A tryptophan on a β-strand offers the broadest aromatic surface at this site on the CFEM domain-containing extracellular membrane protein of the Fusarium oxysporum species complex. A strand tyrosine, one face of a helix and the loop after it make up most of the rest. All structures and outcomes here are computed, and none comes from an experiment.

Target sequence: MQFLSLLVLLAPVASSCGDNTYRCKNPDKSTAEEQAVTTKICSSLGNGYCYCNHRAEWFCDTFGEDINKFKRSCEDQGENWYWVDC

Starting nanobody: EVQLVESGGGLVQAGGSLRLSCVASGIGANVNFGAWYRQPPGNERDWVATILLDIIVYADSVKGRFTVSRDNAKNTLYLQMNSLEPEDTATYYCWDPMRNIWGQGTLVTVSS

Co-folded model of the target and the binder:
Amino acid sequence: MQFLSLLVLLAPVASSCGDNTYRCKNPDKSTAEEQAVTTKICSSLGNGYCYCNHRAEWFCDTFGEDINKFKRSCEDQGENWYWVDC
Amino acid sequence: EVQLVESGGGLVQAGGSLRLSCVASGIGANVNFGAWYRQPPGNERDWVATILLDIIVYADSVKGRFTVSRDNAKNTLYLQMNSLEPEDTATYYCWDPMRNIWGQGTLVTVSS
């Protein structure tokens, strides 16, 4: 039986981002638009999410072939779209 | 430990509607983050929709026909499916992308 308090389990910040975590960015778009694009690409790849503390933004947790697929998909969104790592 | 349980699947005629539910239970359960996937018979699991806090995104094949919503008081994520087509026949799964937890699935069969 896992020993954890109710409030401690309910309180954890989402997983911190580790290696190979990425987000789509565009300086001409709002943070919400960037998140929608990031989420659509990440979900279509079947990947999970993490919170990047120093950027205060949600990132896609990628693995294997999905690393380059995510990066390319960000760039393919159009002019001024790119990716950042956490 | 968190568990996800889907319900609401069944047999429906083309053009009809169904609403699926995904109840999250256990210590720390919430539906702030959730996704719907579906697996057609004999095929790979396909993404349907994701809700990430205030951001909701849909696969192109369901956009305009399916709607995701949540009821935080019940820890429940919903998938409202309208204008159903035979190609929507699949087992529908709820997924917590933050915890990598899947539900057991609920079967939707759309007959012509």
């Amino acid at each position: 039986m896992q020993f954890l308090s109710l409030l401690v389990l309910l309180a954890p910040v989402a997983s911190s981002c580790g290696d190979n975590t990425y987000r789509c960015k565009n300086p001409d778009k709002s943070t919400a638009e960037e998140q929608a694009v990031t989420t659509k690409i990440c979900s279509s790849l079947g990947n999970g999410y993490c919170y990047c503390n120093h950027r205060a933004e949600w990132f896609c947790d990628t693995f294997g072939e999905d690393i380059n697929k995510f990066k390319r998909s960000c760039e393919d969104q159009g002019e001024n779209w790119y990716w950042v790592d956490c | 430990e968190v568990q996800l349980v889907e319900s609401g699947g069944g047999l429906v005629q083309a053009g009809g509607s169904l609403r699926l539910s995904c109840v999250a239970s256990g210590i720390g359960a919430n539906v702030n983050f959730g996704a719907w996937y579906r697996q057609p018979p004999g095929n790979e699991r396909d993404w349907v929709a994701t809700i990430l806090l205030d951001i909701i995104v849909y696969a192109d094949s369901v956009k305009g026909r399916f709607t995701v919503s949540r009821d935080n008081a019940k820890n429940t994520l919903y998938l409202q499916m309208n204008s159903l087509e035979p190609e929507d026949t699949a087992t529908y799964y709820c997924w917590d992308p933050m915890r990598n937890i899947w539900g057991q699935g609920t079967l939707v069969t759309v007959s012509s």

Numbering runs sequentially along each chain, not by an antibody convention. In the starting model, the binder's framework and CDR2 lie along the target helix from Gln35 to Ser44, while side chains from all three CDRs gather around the target's Tyr49 and Trp58. Each mutant is compared with the parent sequence, the best design up to that point. Replacements are always in the binder.

Gly28→Leu alters a CDR1 position with no steady target contact. The replacement is predicted to be neutral and is not kept. Leucine makes no lasting contact either, so its added bulk seems to go unused.

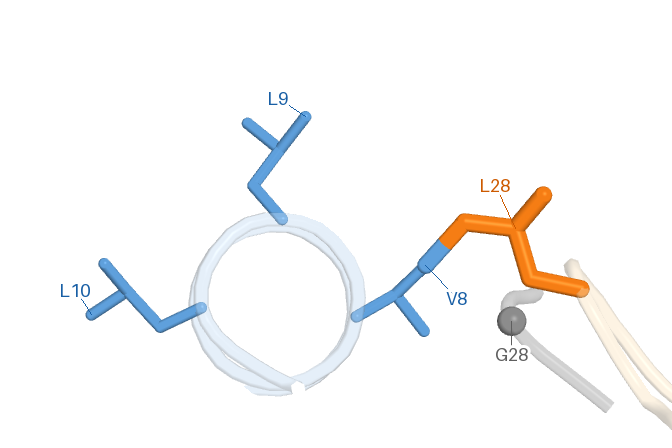
Gly28→Leu with target Val8, Leu9 and Leu10, showing the old residue in gray, the new one in orange and target residues in blue. Only one of the repeated predictions is pictured each time, with dashes for its possible hydrogen bonds; the text follows the consensus of the predictions, so the two can differ.

In Phe33→Arg/Tyr58→His, the CDR1 phenylalanine rests on target Trp58, and the CDR2 tyrosine only grazes target Lys40. This mutant underperforms in silico and has no reliable pose. Trading an aromatic contact for a charged side chain is a plausible cost, though the histidine may contribute.

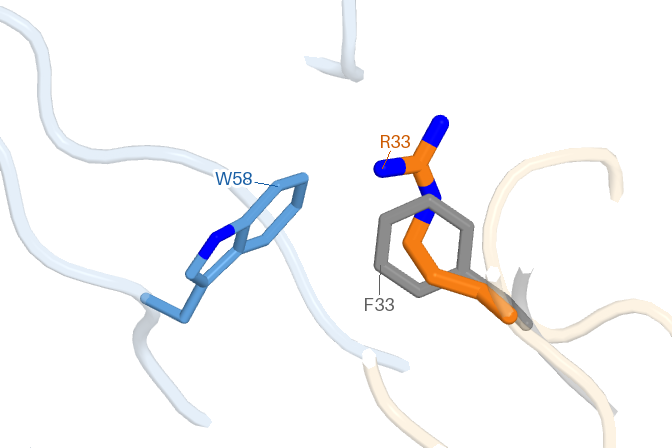
Phe33→Arg with target Trp58.

Trp95→Val/Asn100→Gly changes two CDR3 residues: the tryptophan lies against target Gly46 and Asn47, while the asparagine has no steady contact. The pair is predicted to be beneficial and becomes the parent sequence. Neither new residue holds onto the target, so their contacts do not explain the gain. CDR3 may settle more easily, since this model has a backbone hydrogen bond between binder Pro97 and target Tyr49.

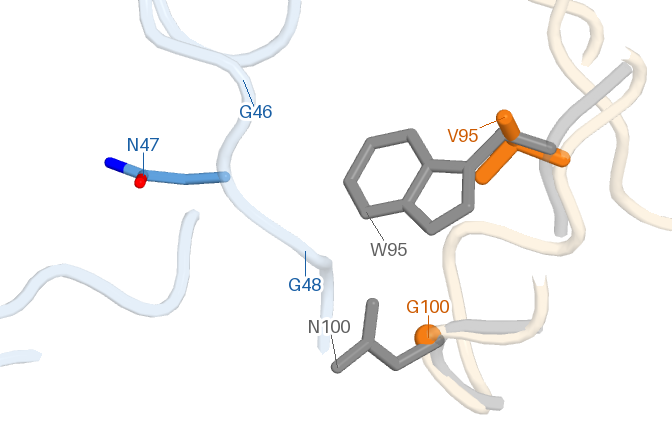
Trp95→Val/Asn100→Gly with target Gly46, Asn47 and Gly48.

Thr50→Ile/Pro97→Ser involves both the helix and the strand. Thr50 in CDR2 touches target Thr39 and hydrogen-bonds to Ser43, and Pro97 in CDR3 sits against target Tyr49 as well as bonding to its backbone. The result is computed to be strongly unfavorable, with no dependable pose. Isoleucine lacks the hydroxyl and serine lacks the rigid ring, and either loss could matter.

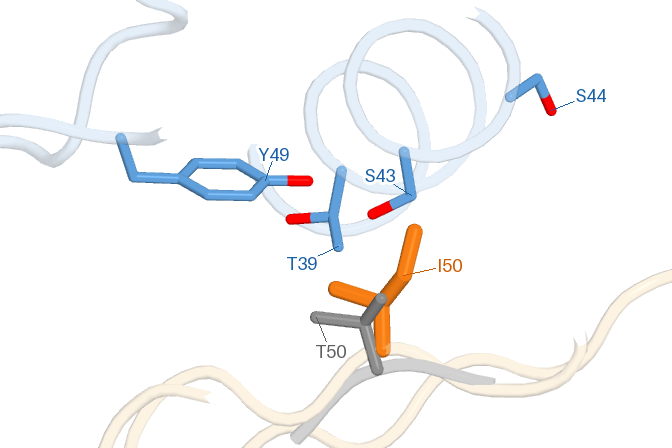
Thr50→Ile, laid onto the parent's pose, with target Thr39, Ser43, Ser44 and Tyr49.

Leu52→Phe/Ile55→Tyr puts aromatic rings in CDR2, where the leucine contacts target Thr39 and Tyr49 and the isoleucine contacts Gln35. It underperforms badly in silico. Phe52 meets target Gln35, Tyr49 and Trp58 but not Thr39, Tyr55 reaches Ala32 and Gln35, and the binder's framework Tyr37 loses its packing on target Gly46. The rings may gain their contacts at the expense of the fit elsewhere.

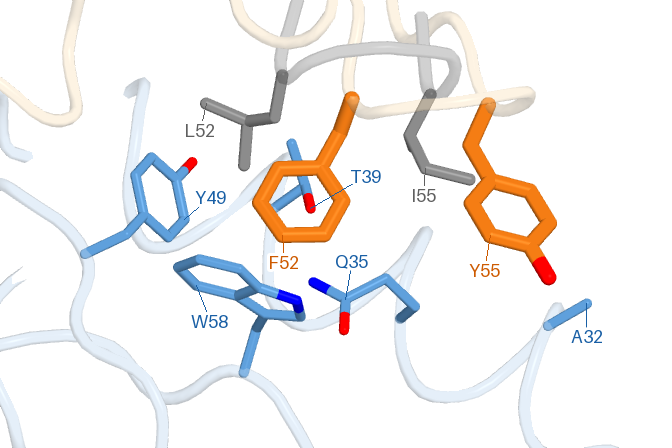
Leu52→Phe/Ile55→Tyr with target Ala32, Gln35, Thr39, Tyr49 and Trp58.

Leu52→Met/Val57→Phe changes the same leucine and a CDR2 valine that covers target Ala36, Thr39 and Lys40. The combination is predicted to be deleterious. The pose shifts, with Met52 on target Trp58 and Phe57 on Gln35, Ala36 and Thr39. Binder Trp47 parts from target Ser44, and binder Ile55 from Gln35, suggesting that the new side chains push the binder out of register with the helix.

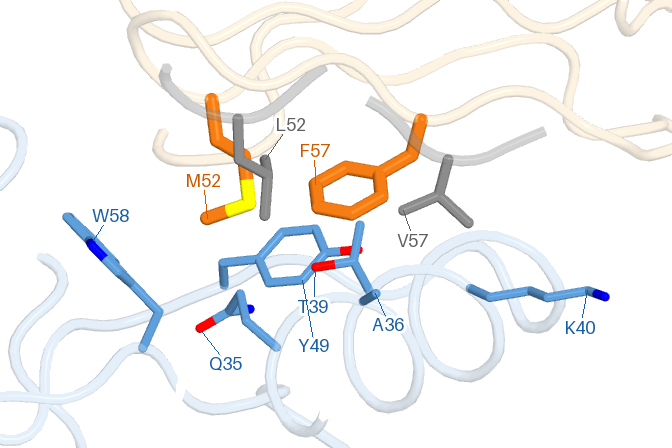
Leu52→Met/Val57→Phe with target Gln35, Ala36, Thr39, Lys40, Tyr49 and Trp58.

Thr50→Asp/Leu52→Val replaces two residues that share target Thr39, the first also bonding to Ser43 and the second touching Tyr49. This is computed to be highly unfavorable, and the binder's placement becomes uncertain. Burying a carboxylate may be costly, and valine may be too short to stand in for leucine.

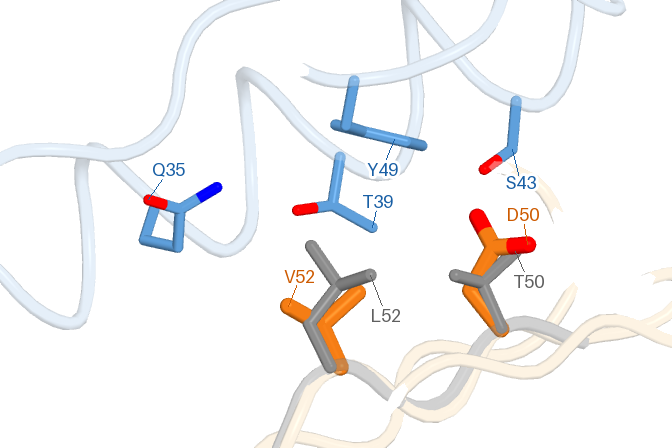
Thr50→Asp/Leu52→Val, laid onto the parent's pose, with target Gln35, Thr39, Ser43 and Tyr49.

Val57→Gly/Pro97→Trp removes the side chain over target Ala36, Thr39 and Lys40 and enlarges the one against Tyr49. The mutant greatly underperforms in silico, yielding no trustworthy pose. Glycine could leave a gap over the helix, and tryptophan could crowd the strand.

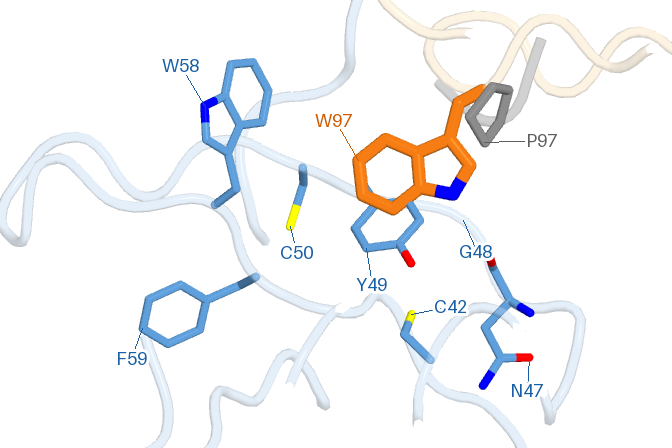
Pro97→Trp, laid onto the parent's pose, with target Cys42, Asn47, Gly48, Tyr49, Cys50, Trp58 and Phe59.

Leu53→Phe/Val57→Phe combines a CDR2 position at the fringe of target Trp58 with the valine on the helix. A strongly deleterious effect is predicted, and no pose can be assigned with confidence. Both mutants carrying Phe57 have fallen behind, which hints at limited room over the helix, although neither isolates that replacement.

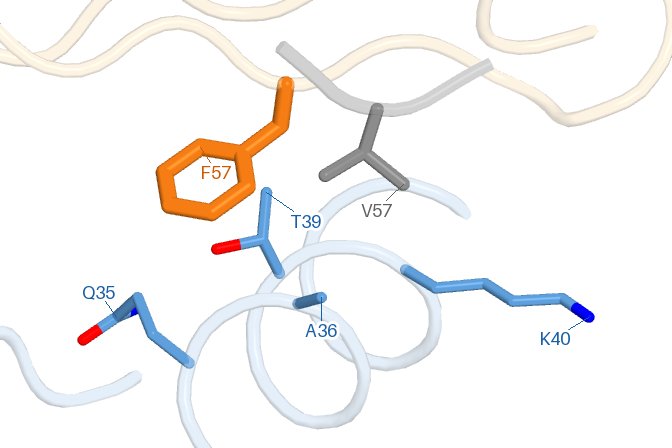
Val57→Phe with target Gln35, Ala36, Thr39 and Lys40.

Leu52→Ile/Met98→Ile alters the leucine on target Thr39 and Tyr49, along with a CDR3 methionine on Tyr49 and Trp58. This mutant outperforms the parent sequence by a wide margin in silico and takes its place. Both isoleucines keep their predecessors' partners, and Ile98 adds target Ser15. Their stiffer, β-branched side chains may fit the aromatic patch more snugly, but the credit belongs to the pair.

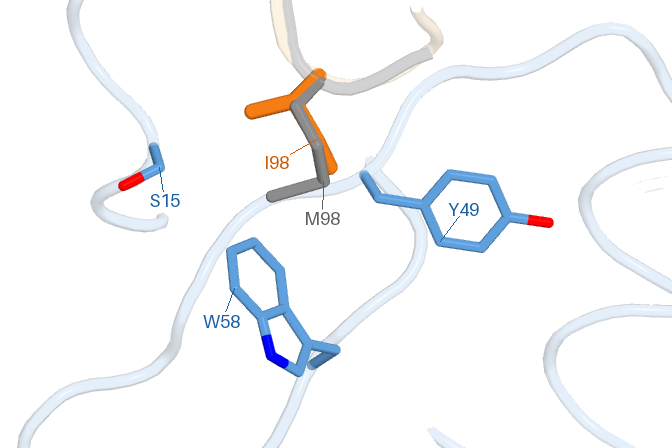
Met98→Ile with target Ser15, Tyr49 and Trp58, the old binder laid onto the new pose.

Thr50→Gln/Ile98→Leu changes the hydrogen-bond partner of target Ser43 and the residue contacting Ser15, Tyr49 and Trp58. The replacements are computed to be very unfavorable, leaving the pose unresolved. Glutamine can form hydrogen bonds but may be too long here, and leucine's different branching may also count.

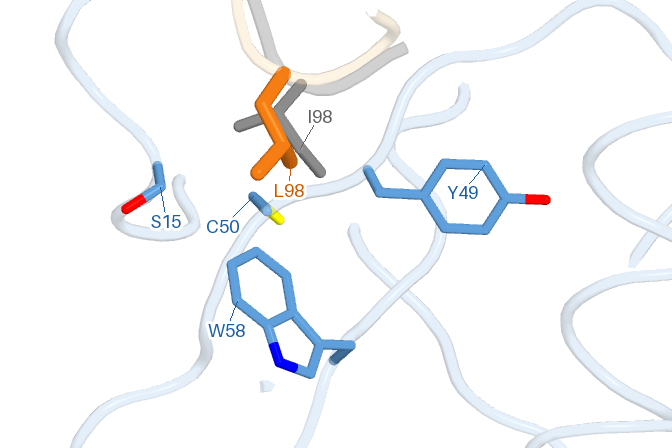
Ile98→Leu, laid onto the parent's pose, with target Ser15, Tyr49, Cys50 and Trp58.

Val57→Trp/Ile98→Asn exchanges one aliphatic residue on the target helix and another on the Tyr49 and Trp58 patch. It is predicted to be severely deleterious, with no convincing pose. Tryptophan probably needs more room than the helix allows, and an amide is a poor substitute for hydrocarbon against aromatic rings. The two effects cannot be separated.

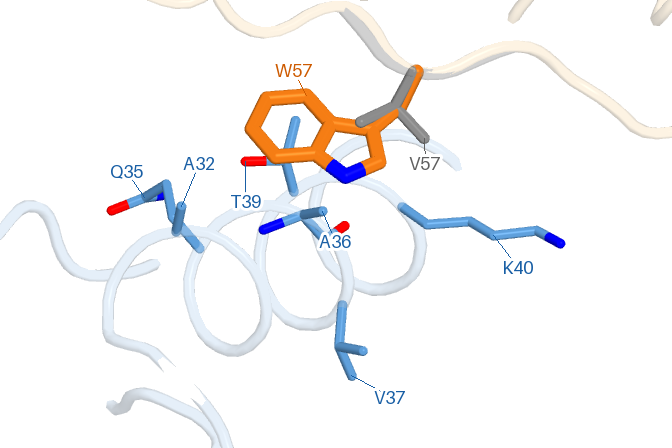
Val57→Trp, laid onto the parent's pose, with target Ala32, Gln35, Ala36, Val37, Thr39 and Lys40.

Pro97→Phe changes only the residue that pairs backbone to backbone with target Tyr49 and packs against it. In silico, the mutant underperforms by a large margin. Phenylalanine still touches Tyr49, but the hydrogen bond is gone and binder Ile98 no longer reaches that tyrosine. Proline likely holds CDR3 in a shape that serves its neighbor too.

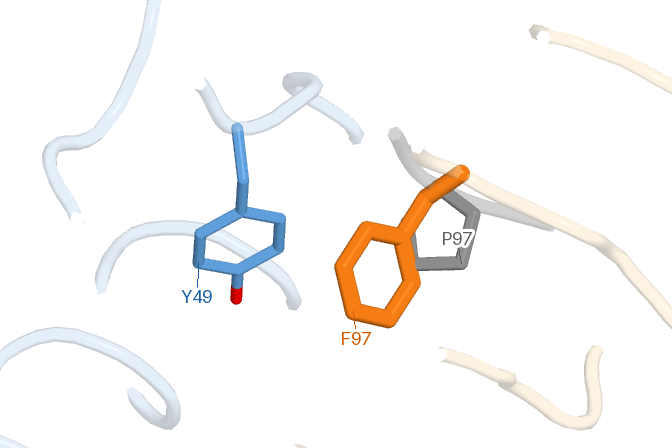
Pro97→Phe with target Tyr49.

Thr50→Lys/Arg99→Ile pairs the threonine at target Thr39 and Ser43 with a CDR3 arginine that has no steady contact. The computed effect is strongly unfavorable, and the model finds no reliable pose. A long, charged side chain in threonine's place is the likelier cause, though Arg99 could matter indirectly.

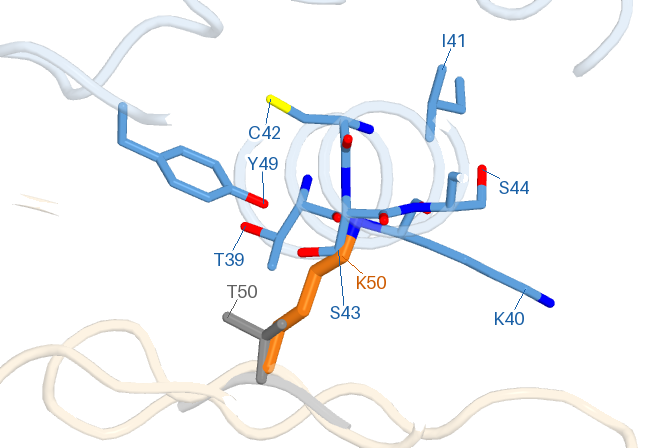
Thr50→Lys, laid onto the parent's pose, with target Thr39, Lys40, Ile41, Cys42, Ser43, Ser44 and Tyr49.

Leu53→Phe, this time alone, replaces the leucine that just brushes target Trp58. It is predicted to be beneficial and is carried forward. The phenyl ring rests on the tryptophan, apparently turning a marginal contact into useful aromatic packing. This points to Phe57 as the trouble in the earlier double mutant, although the parent sequence has changed since then.

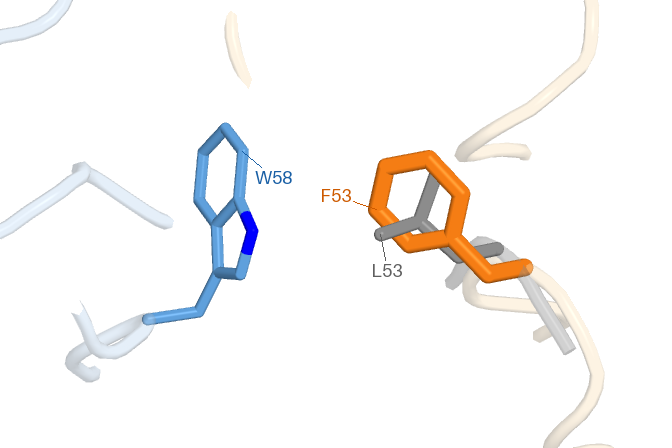
Leu53→Phe with target Trp58.

Thr50→Val swaps a hydroxyl for a methyl in the residue that touches target Thr39 and bonds to Ser43. The replacement is computed to be highly unfavorable, and the pose is no longer dependable. Because valine is nearly the same shape, the hydroxyl is probably essential. The results with aspartate, glutamine and lysine, each in a double mutant, suggest that polarity alone is not enough.

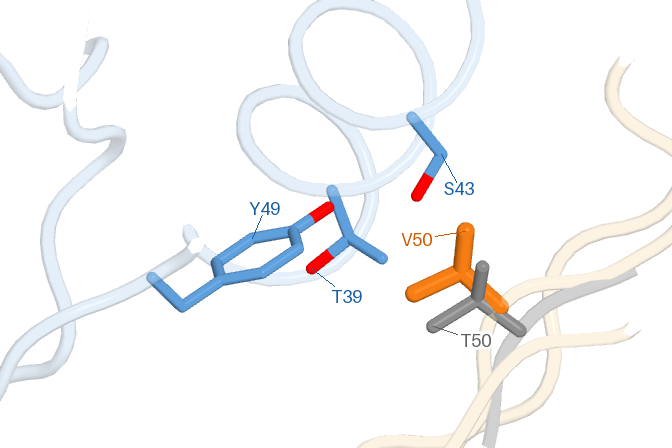
Thr50→Val, laid onto the parent's pose, with target Thr39, Ser43 and Tyr49.

Pro97→Thr puts a small, branched residue in place of the proline that packs against and bonds to target Tyr49. It falls far behind, with a strongly deleterious effect predicted. Both interactions survive, so the contacts do not account for the loss. Proline's restriction of the backbone may be what counts, which would fit every replacement tried here.

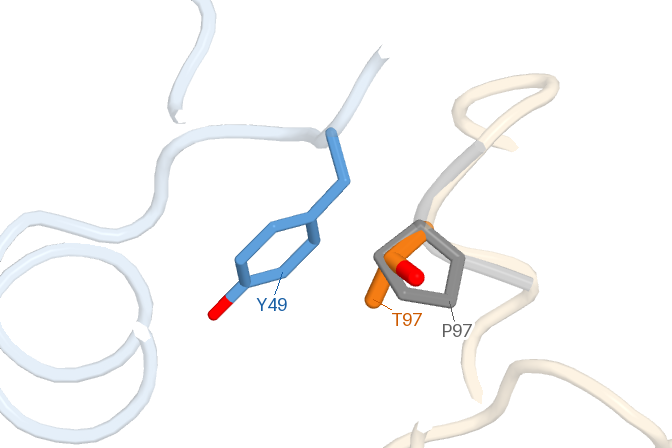
Pro97→Thr with target Tyr49.

The best design carries Leu52→Ile/Leu53→Phe/Trp95→Val/Met98→Ile/Asn100→Gly. It far outperforms the starting nanobody in silico, and its interface is modelled with confidence.

Final sequence: EVQLVESGGGLVQAGGSLRLSCVASGIGANVNFGAWYRQPPGNERDWVATIIFDIIVYADSVKGRFTVSRDNAKNTLYLQMNSLEPEDTATYYCVDPIRGIWGQGTLVTVSS

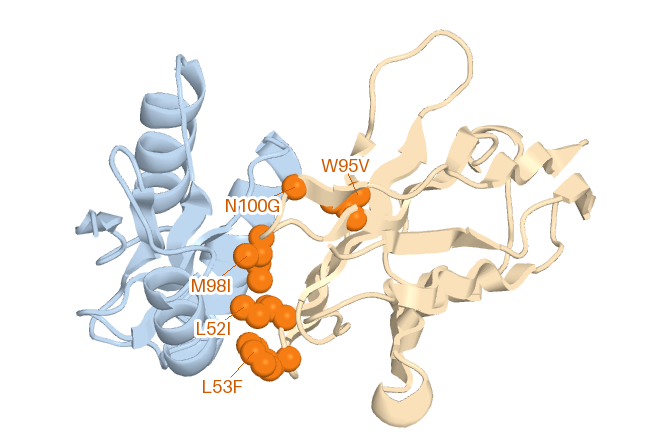
The final complex, with the target in pale blue, the binder in pale orange and side chains that differ from the start as orange spheres.

On the target's strands, the predictions favor hydrophobic cover for Trp58, supplied by binder Phe33, Phe53 and Ile98, and a proline at binder position 97 against Tyr49. Isoleucines at 52 and 98 are favored as a pair, although in the final model Ile52 has no steady target contact and Ile98 retains only Trp58.

Along the helix, they favor binder Thr50, with its hydroxyl on target Ser43, and compact aliphatic residues at 55 and 57 over the face around target Ala36. The framework also contributes, though these contacts were never varied: binder Tyr37 bonds to the backbone of target Ser43, Trp47 lies over Lys40, Ser43 and Ser44, and Asp60 forms a salt bridge with Lys40, which also has the like charge of binder Lys63 nearby. The tryptophan at binder position 95 appears dispensable.

The clearest things to avoid are replacing binder Thr50 or Pro97. Evidence from double mutants also argues against aromatic bulk at 52, 55 and 57, glycine at 57, and charged or polar side chains facing the target's Trp58.